# Side-chain changes in a minibinder against a Verrucomicrobiota ferredoxin

Target ferredoxin (possibly one domain of the protein): MKRIRIAHKKQECIGCALCAEVAPAYFKMDEEGEAQLVQIVHQDATFQYGTGFEEDRDILKQAADGCPVDIIRVDC

Starting binder, 91 residues: DFNRKEIKKFLKAGDKVIEYLIESAGPDEKERQKIVEKFQKFKEAILKTENPESLKLKMRSFHLFLYRQFEMYGGDPSKAKELFKEALANQ

This is the structural model for those sequences.
Amino acid sequence: MKRIRIAHKKQECIGCALCAEVAPAYFKMDEEGEAQLVQIVHQDATFQYGTGFEEDRDILKQAADGCPVDIIRVDC
Amino acid sequence: DFNRKEIKKFLKAGDKVIEYLIESAGPDEKERQKIVEKFQKFKEAILKTENPESLKLKMRSFHLFLYRQFEMYGGDPSKAKELFKEALANQ
Repeated sequence: MKRIRIAHKKQECIGCALCAEVAPAYFKMDEEGEAQLVQIVHQDATFQYGTGFEEDRDILKQAADGCPVDIIRVDC
Repeated sequence: DFNRKEIKKFLKAGDKVIEYLIESAGPDEKERQKIVEKFQKFKEAILKTENPESLKLKMRSFHLFLYRQFEMYGGDPSKAKELFKEALANQ
């Protein structure tokens, strides 16, 4: 089964919480009010990286499409 | 599909909600600037969005953003909802 790659530029998050609402298995809100990946596989100075199940592609796309600052990338 | 006039009414209602929060919550000048800046970025993103499905999601996240600002400052998100409805009705 193909795994989905997720990239998140957390430092630009403005705290709308949509991603955590639609995809709670993948995003949670931290105590600073910013979204972060539930499980971070890898990160660099800019992005946090995670993976997801193919069955969750639609909810992950919803999280990405709804992000007002376009900091969620799904399988790009 | 939201038309442009409806979008502008929603954004103006959001303005009223944010104004109330800033005045009632008592954030310092630095926090006020952060809230206003984030809110302006949100409004710009909505106005630039052409895809109807993406716009629908951004409008939902717009409401969530407003409610979370109240929650973060110890307020009641239900108050933000009331203010939004009142501001929208007064247009």

The site on the target centered on two loop stretches, C13 to A17 and C67 to D70. Around them lay the helical residues L18, E21, Q62, D65 and G66, with M29 and G33 on strands. The binder faced it with K38, F42 and A45 from helix 2 and L57, K58, R60, S61, L64, F65 and R68 from helix 3.

All structures and binding effects here were computed, and none was measured. Each candidate was made from, and compared with, the best design so far, called the incumbent. Changes always refer to the binder.

## L88V

L88V left predicted binding about the same. Neither leucine nor the smaller valine made steady contact with the target from this spot in helix 4, so the change had little obvious way to matter. The starting design remained the incumbent.

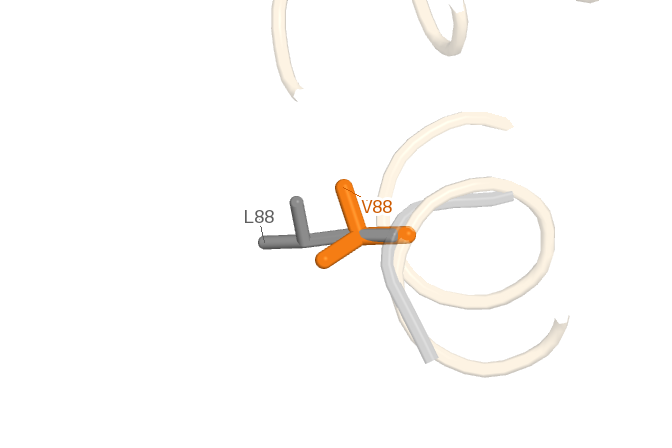
L88V, with no target residue near enough to draw; close-ups show the old side chain in gray, the new one in orange and target residues in blue. These views use one predicted model apiece and draw its polar contacts as dashes; the description keeps to bonds found in a majority of the models.

## A45D

A45D was predicted to impair binding. The helix 2 alanine had rested against the target's P68, whereas the aspartate candidate had no reliable pose. A carboxylate may be unwelcome beside a nonpolar proline ring and close to the target's acidic D70. Alanine stayed.

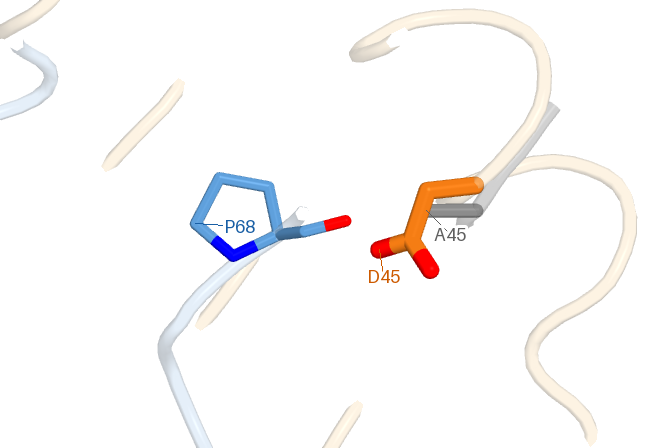
A45D beside the target's P68.

## Q69E

Q69E made no appreciable difference to predicted affinity. The glutamine in helix 3 had no lasting target contact, and glutamate only grazed the target's I14. The added charge apparently sat too far out on the rim to count, and it was not kept.

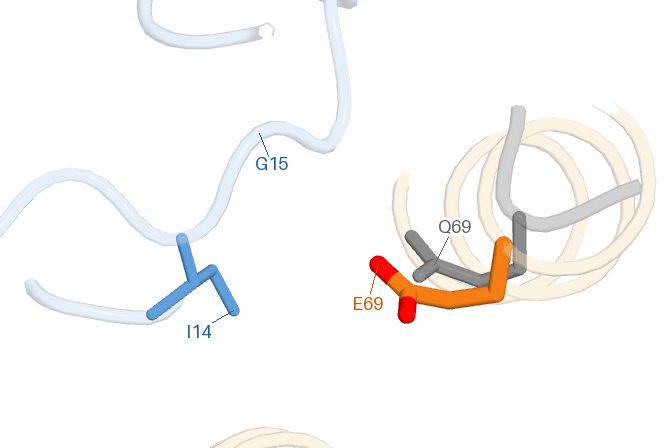
Q69E near the target's I14 and G15.

## A45H

A45H was expected to enhance affinity greatly. Where alanine had reached only the target's P68, histidine lay against P68, V69 and D70 and hydrogen-bonded to D70. Its compact ring offers both a flat packing face and polar nitrogens, which plausibly suited a loop that is part nonpolar and part acidic.

Contacts also appeared elsewhere: binder K41 met target V69, binder S61 met target P68, and binder R68 met target C16. This candidate became the incumbent.

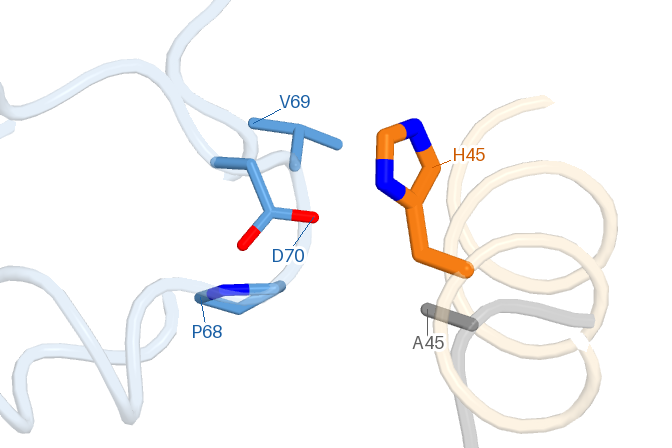
A45H with the target's P68, V69 and D70.

## L57Y + R68M

The L57Y + R68M candidate was expected to be a much weaker binder. In helix 3, L57 had packed against the target's Q62 and D65, while R68 had hydrogen-bonded to the target backbone at G15 and G33 and leaned on C16 and A17.

No dependable pose emerged for the pair. Methionine cannot donate arginine's hydrogen bonds, and tyrosine may have crowded the leucine's place, but the two effects could not be separated. Both changes were dropped.

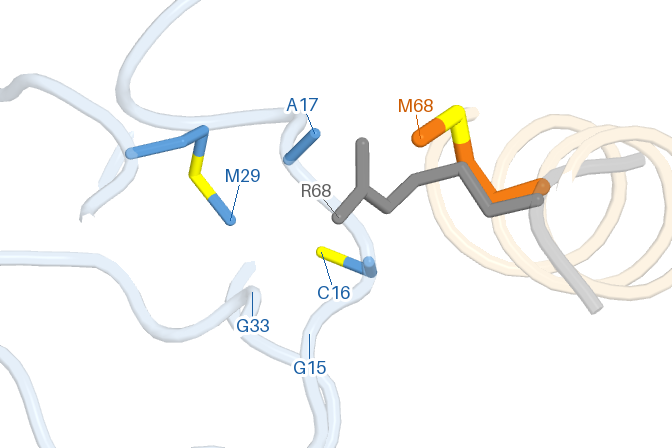
R68M with the target's G15, C16, A17, M29 and G33.

## E53Y

E53Y was predicted to diminish binding. Neither residue at this helix 3 position held a steady contact with the target, so the contacts did not explain the loss. Glutamate was retained.

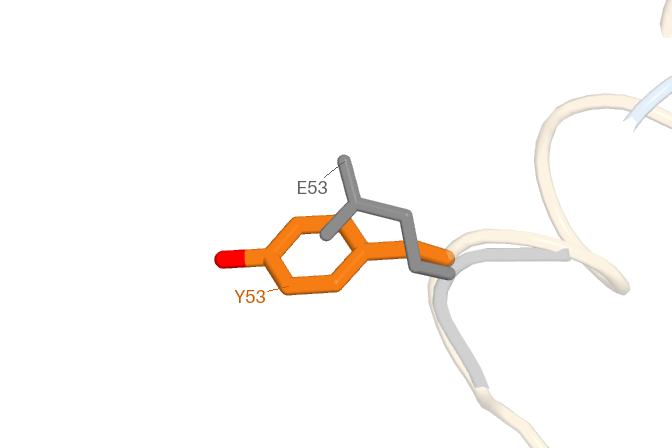
E53Y, with no target residue close enough to be shown.

## K38R + L64V

Together, K38R + L64V were expected to reduce affinity sharply. K38 in helix 2 had lain against the target's I14, and L64 in helix 3 against its L18. The candidate could not be placed with confidence.

Valine is shorter than leucine and less favorable in a helix, while arginine brings a broader charged tip than lysine. Either might have been responsible, and neither was carried forward.

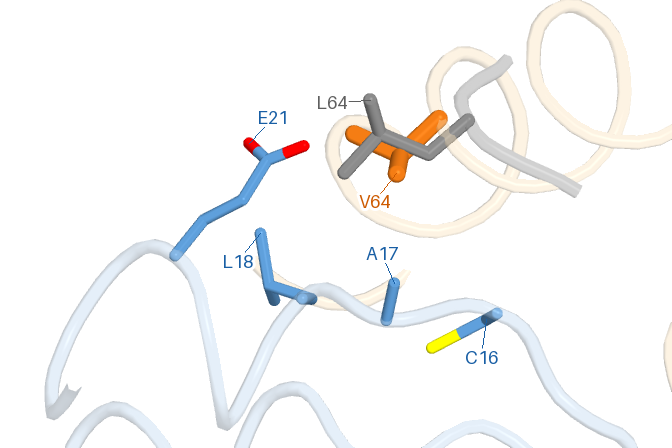
L64V facing the target's C16, A17, L18 and E21.

## L64N

L64N was predicted to impair binding. Asparagine gave up leucine's packing against the target's L18 and instead hydrogen-bonded to the target's E21 and the backbone of C16. Polar groups must shed water to form such bonds, so the exchange probably did not repay the lost hydrophobic contact. The incumbent kept its leucine.

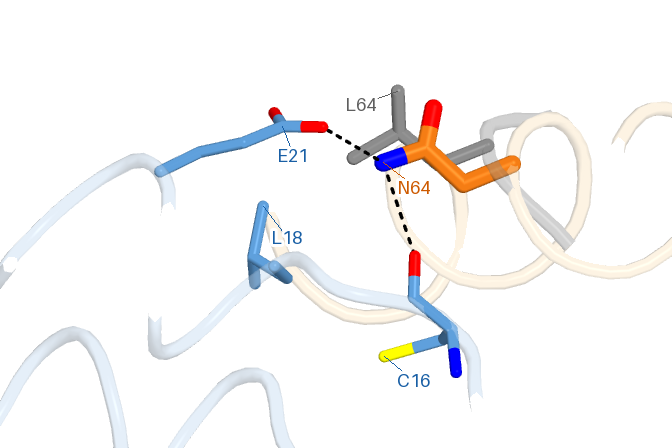
L64N among the target's C16, L18 and E21.

## H45R

With H45R, predicted binding was heavily diminished. Histidine's fit along the target's P68, V69 and D70 gave way to an uncertain pose. Although arginine could in principle pair with D70, its long, flexible chain may have been unable to pack and hydrogen-bond at the same short range. Histidine stayed.

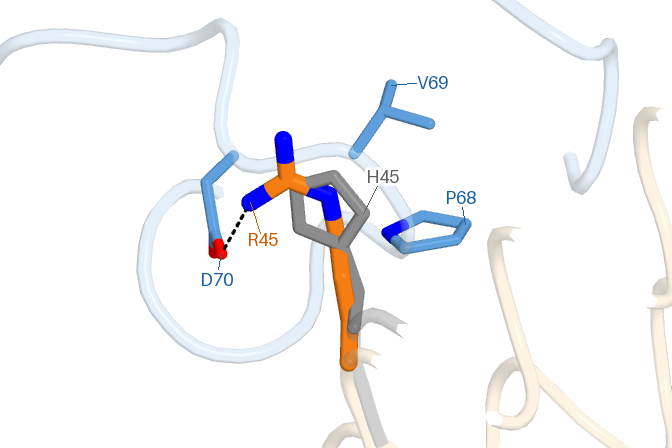
H45R against the target's P68, V69 and D70.

## K58N

K58N was expected to make a far weaker binder. In the incumbent, this helix 3 lysine hydrogen-bonded to the backbone of the target's D65, packed against G66 and formed a salt bridge with D70.

The asparagine candidate lacked a trustworthy pose. Being short and neutral, asparagine presumably supplied neither the reach nor the charge that this acidic patch favored, and it was discarded.

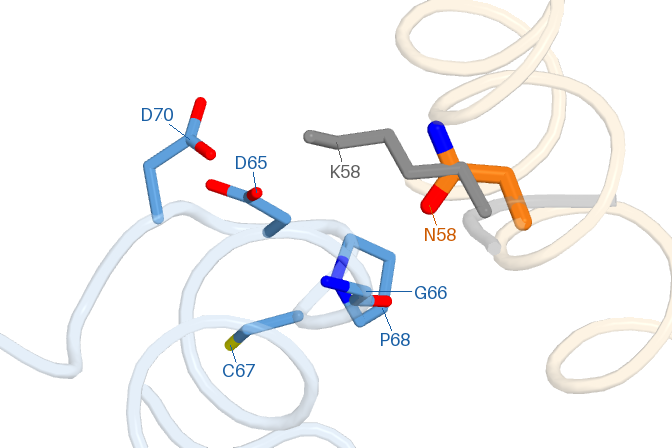
K58N with the target's D65, G66, C67, P68 and D70.

## H45T + R68Q

H45T + R68Q was predicted to impair binding severely, and no clear binding geometry was found. The pair replaced both the ring on the target's P68 to D70 loop and the arginine bonded to the target backbone at G15 and G33. Both new side chains are polar but shorter, so they may have fallen short of those partners. How much each cost was unknown, and the incumbent stood.

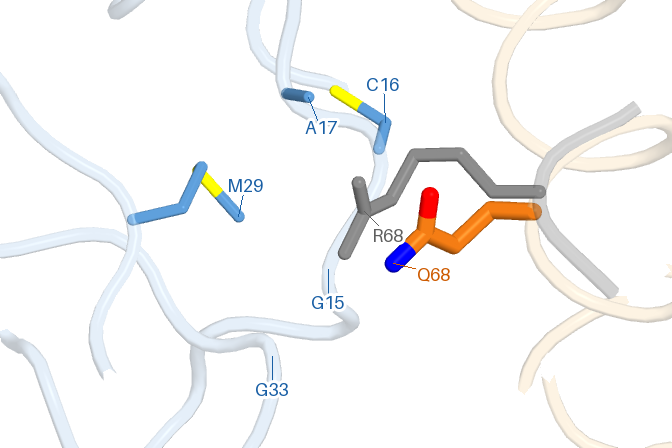
R68Q near the target's G15, C16, A17, M29 and G33.

## K38Q + S61G

Combining K38Q + S61G was expected to reduce affinity substantially. K38 had touched the target's I14. S61 had sat centrally in helix 3, tucked against the target's C16, L18 and P68 and hydrogen-bonded to the backbone of G66.

The modelled pose was unreliable. Glutamine removed a charge and glycine removed a whole side chain, but this candidate alone could not show which mattered. It was set aside.

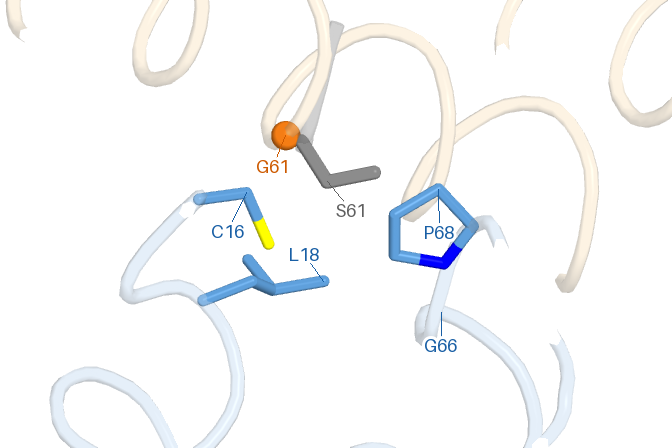
S61G, from the paired change, with the target's C16, L18, G66 and P68.

## H45Y

The H45Y candidate was expected to be a much weaker binder, with no convincing pose to replace histidine's contacts at the target's P68, V69 and D70. Tyrosine also has a ring and a hydrogen-bond donor, but the ring is larger and the donor sits farther out. Together with the arginine result, this suggested tight limits on size and geometry, and H45 remained.

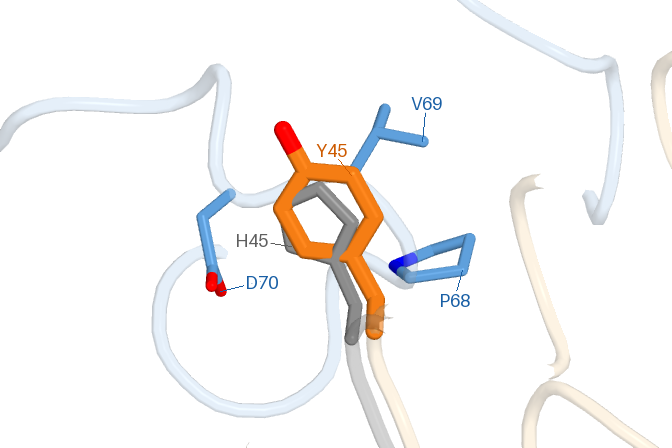
H45Y next to the target's P68, V69 and D70.

## S61G

On its own, S61G was predicted to diminish binding strongly. Glycine only brushed the target's C16 and L18, losing serine's contact with P68 and its hydrogen bond to G66.

The surrounding interface shifted too. Binder H45 gained a hydrogen bond to the backbone of target P68, and binder L57 and K58 picked up packing on target G66 and P68, respectively. However, binder K41 left target V69, H45 stopped packing on target D70, and K58 lost its bond to the backbone of target D65.

Serine's small hydroxyl-bearing side chain probably helped seat the helix, which glycine may also have loosened. This change was enough to account for the earlier K38Q + S61G result, and serine was kept.

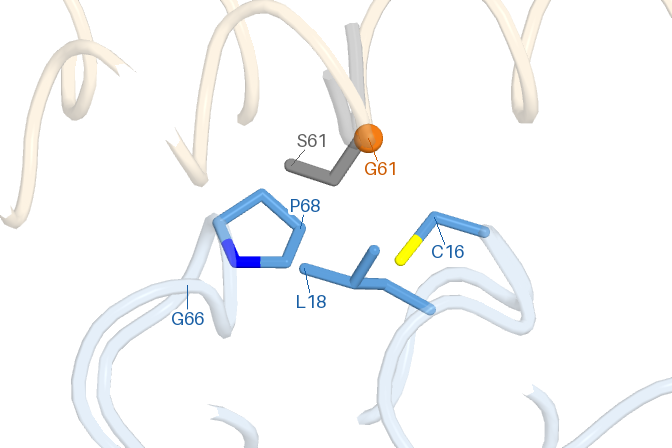
S61G alone, with the target's C16, L18, G66 and P68.

## F65I

A large drop in affinity was predicted for F65I. The helix 3 phenylalanine had covered the target's I14, while the isoleucine candidate had no well-defined pose. Hydrophobic character alone was apparently insufficient, perhaps because a shorter, branched side chain lacks the ring's reach and broad face. The change was not adopted.

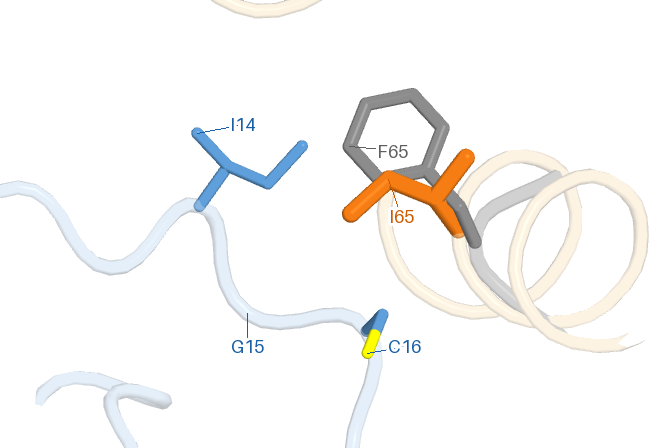
F65I beside the target's I14, G15 and C16.

## F65K

F65K was also predicted to impair binding greatly, and its pose was likewise in doubt. Lysine has length, but it offered the target's nonpolar I14 a thin, flexible chain with a charged end. Both replacements were consistent with a preference for a broad aromatic surface, so F65 stayed.

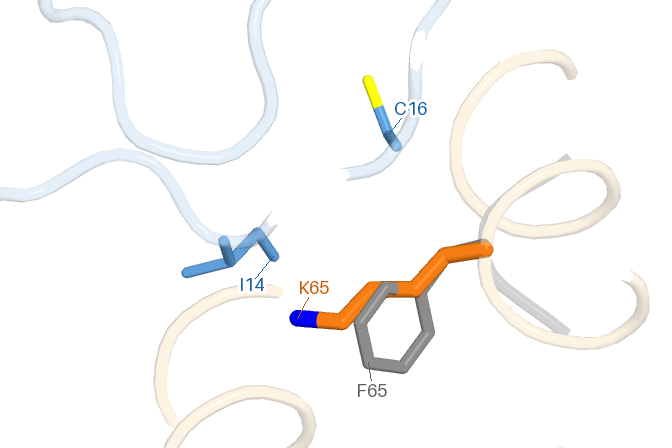
F65K laid onto the earlier design's pose, with the target's I14 and C16.

## L64M

L64M was predicted to boost binding. Leucine had packed only against the target's L18, and methionine kept that contact while extending to A17 and E21. Its longer, unbranched chain probably followed this surface more closely while preserving the nonpolar character that asparagine had lacked. The candidate took over as incumbent, carrying both A45H and L64M.

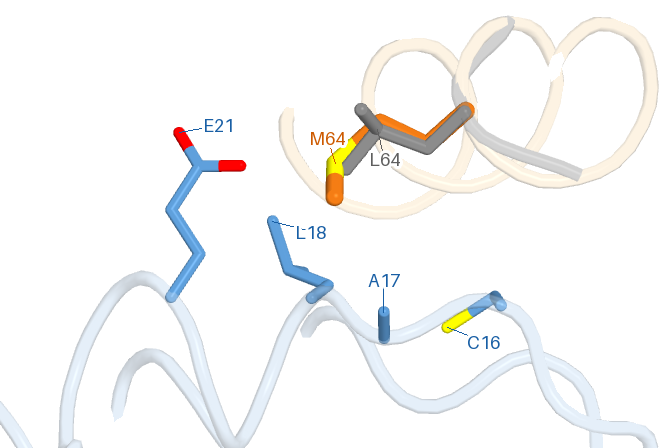
L64M with the target's C16, A17, L18 and E21.

## K38Q + S54K

K38Q + S54K was expected to enhance affinity. Q38 packed against the target's I14 much as lysine had. In helix 3, K54 still touched the target's D65 but lacked serine's hydrogen bond to that residue's backbone. Elsewhere, binder K58 gained a hydrogen bond to the backbone of target C67, and binder F65 lost a contact it had in the incumbent with target C16.

A positive charge near D65 may have helped, although no salt bridge was seen there. Neither change was tried alone, so the credit belonged to the pair, and both were kept.

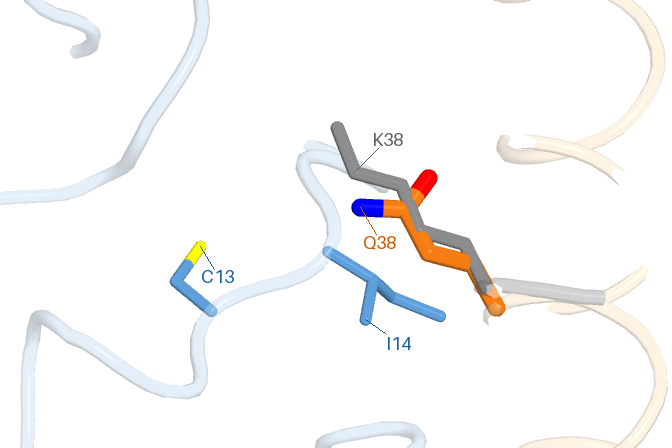
K38Q beside the target's C13 and I14.

## The resulting design

The best design overall carried K38Q + A45H + S54K + L64M. It was expected to be a far stronger binder than the starting design, and its interface was modelled with confidence.

Final binder: DFNRKEIKKFLKAGDKVIEYLIESAGPDEKERQKIVEQFQKFKEHILKTENPEKLKLKMRSFHMFLYRQFEMYGGDPSKAKELFKEALANQ

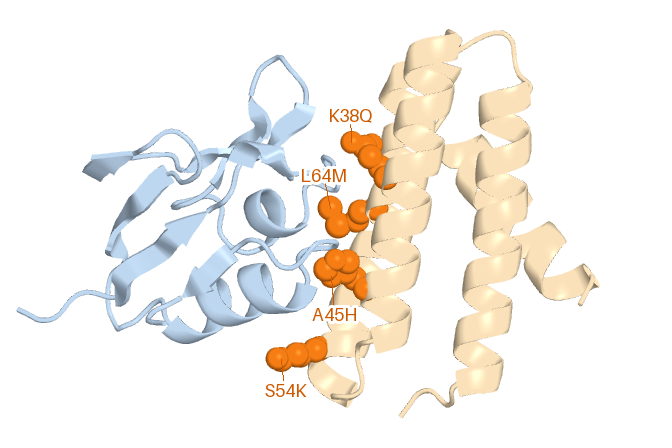
The whole final complex, with the target in pale blue, the binder in pale orange and side chains that differ from the start as orange spheres.

## What this target wants from a binder

Along the target's G66 to D70 stretch, the predictions favored closely fitted side chains that could both pack and hydrogen-bond. These were histidine at binder position 45, a long cationic lysine at 58 and a small polar serine at 61. Aspartate, arginine and tyrosine at 45, asparagine at 58 and glycine at 61 were all disfavored.

On the target's I14 to L18 stretch, they favored nonpolar cover: aromatic phenylalanine at binder position 65 and flexible methionine at 64. Isoleucine or lysine at 65 was predicted to weaken binding, as was asparagine at 64 despite its new hydrogen bonds. Binder F42, against the target's I14 and P68, completed this cover but was never varied.

Around the edge, binder K41 and R60 formed salt bridges with the target's E12 and E21, respectively, though neither was tested. Binder R68 bonded to the target backbone and L57 lay against the target's Q62 and D65. Both looked worth preserving, but they were changed only in pairs, and Q38 and K54 were likewise favored only together. Away from steady contact, the changes at binder positions 69 and 88 brought no predicted gain, and tyrosine at 53 was one to avoid.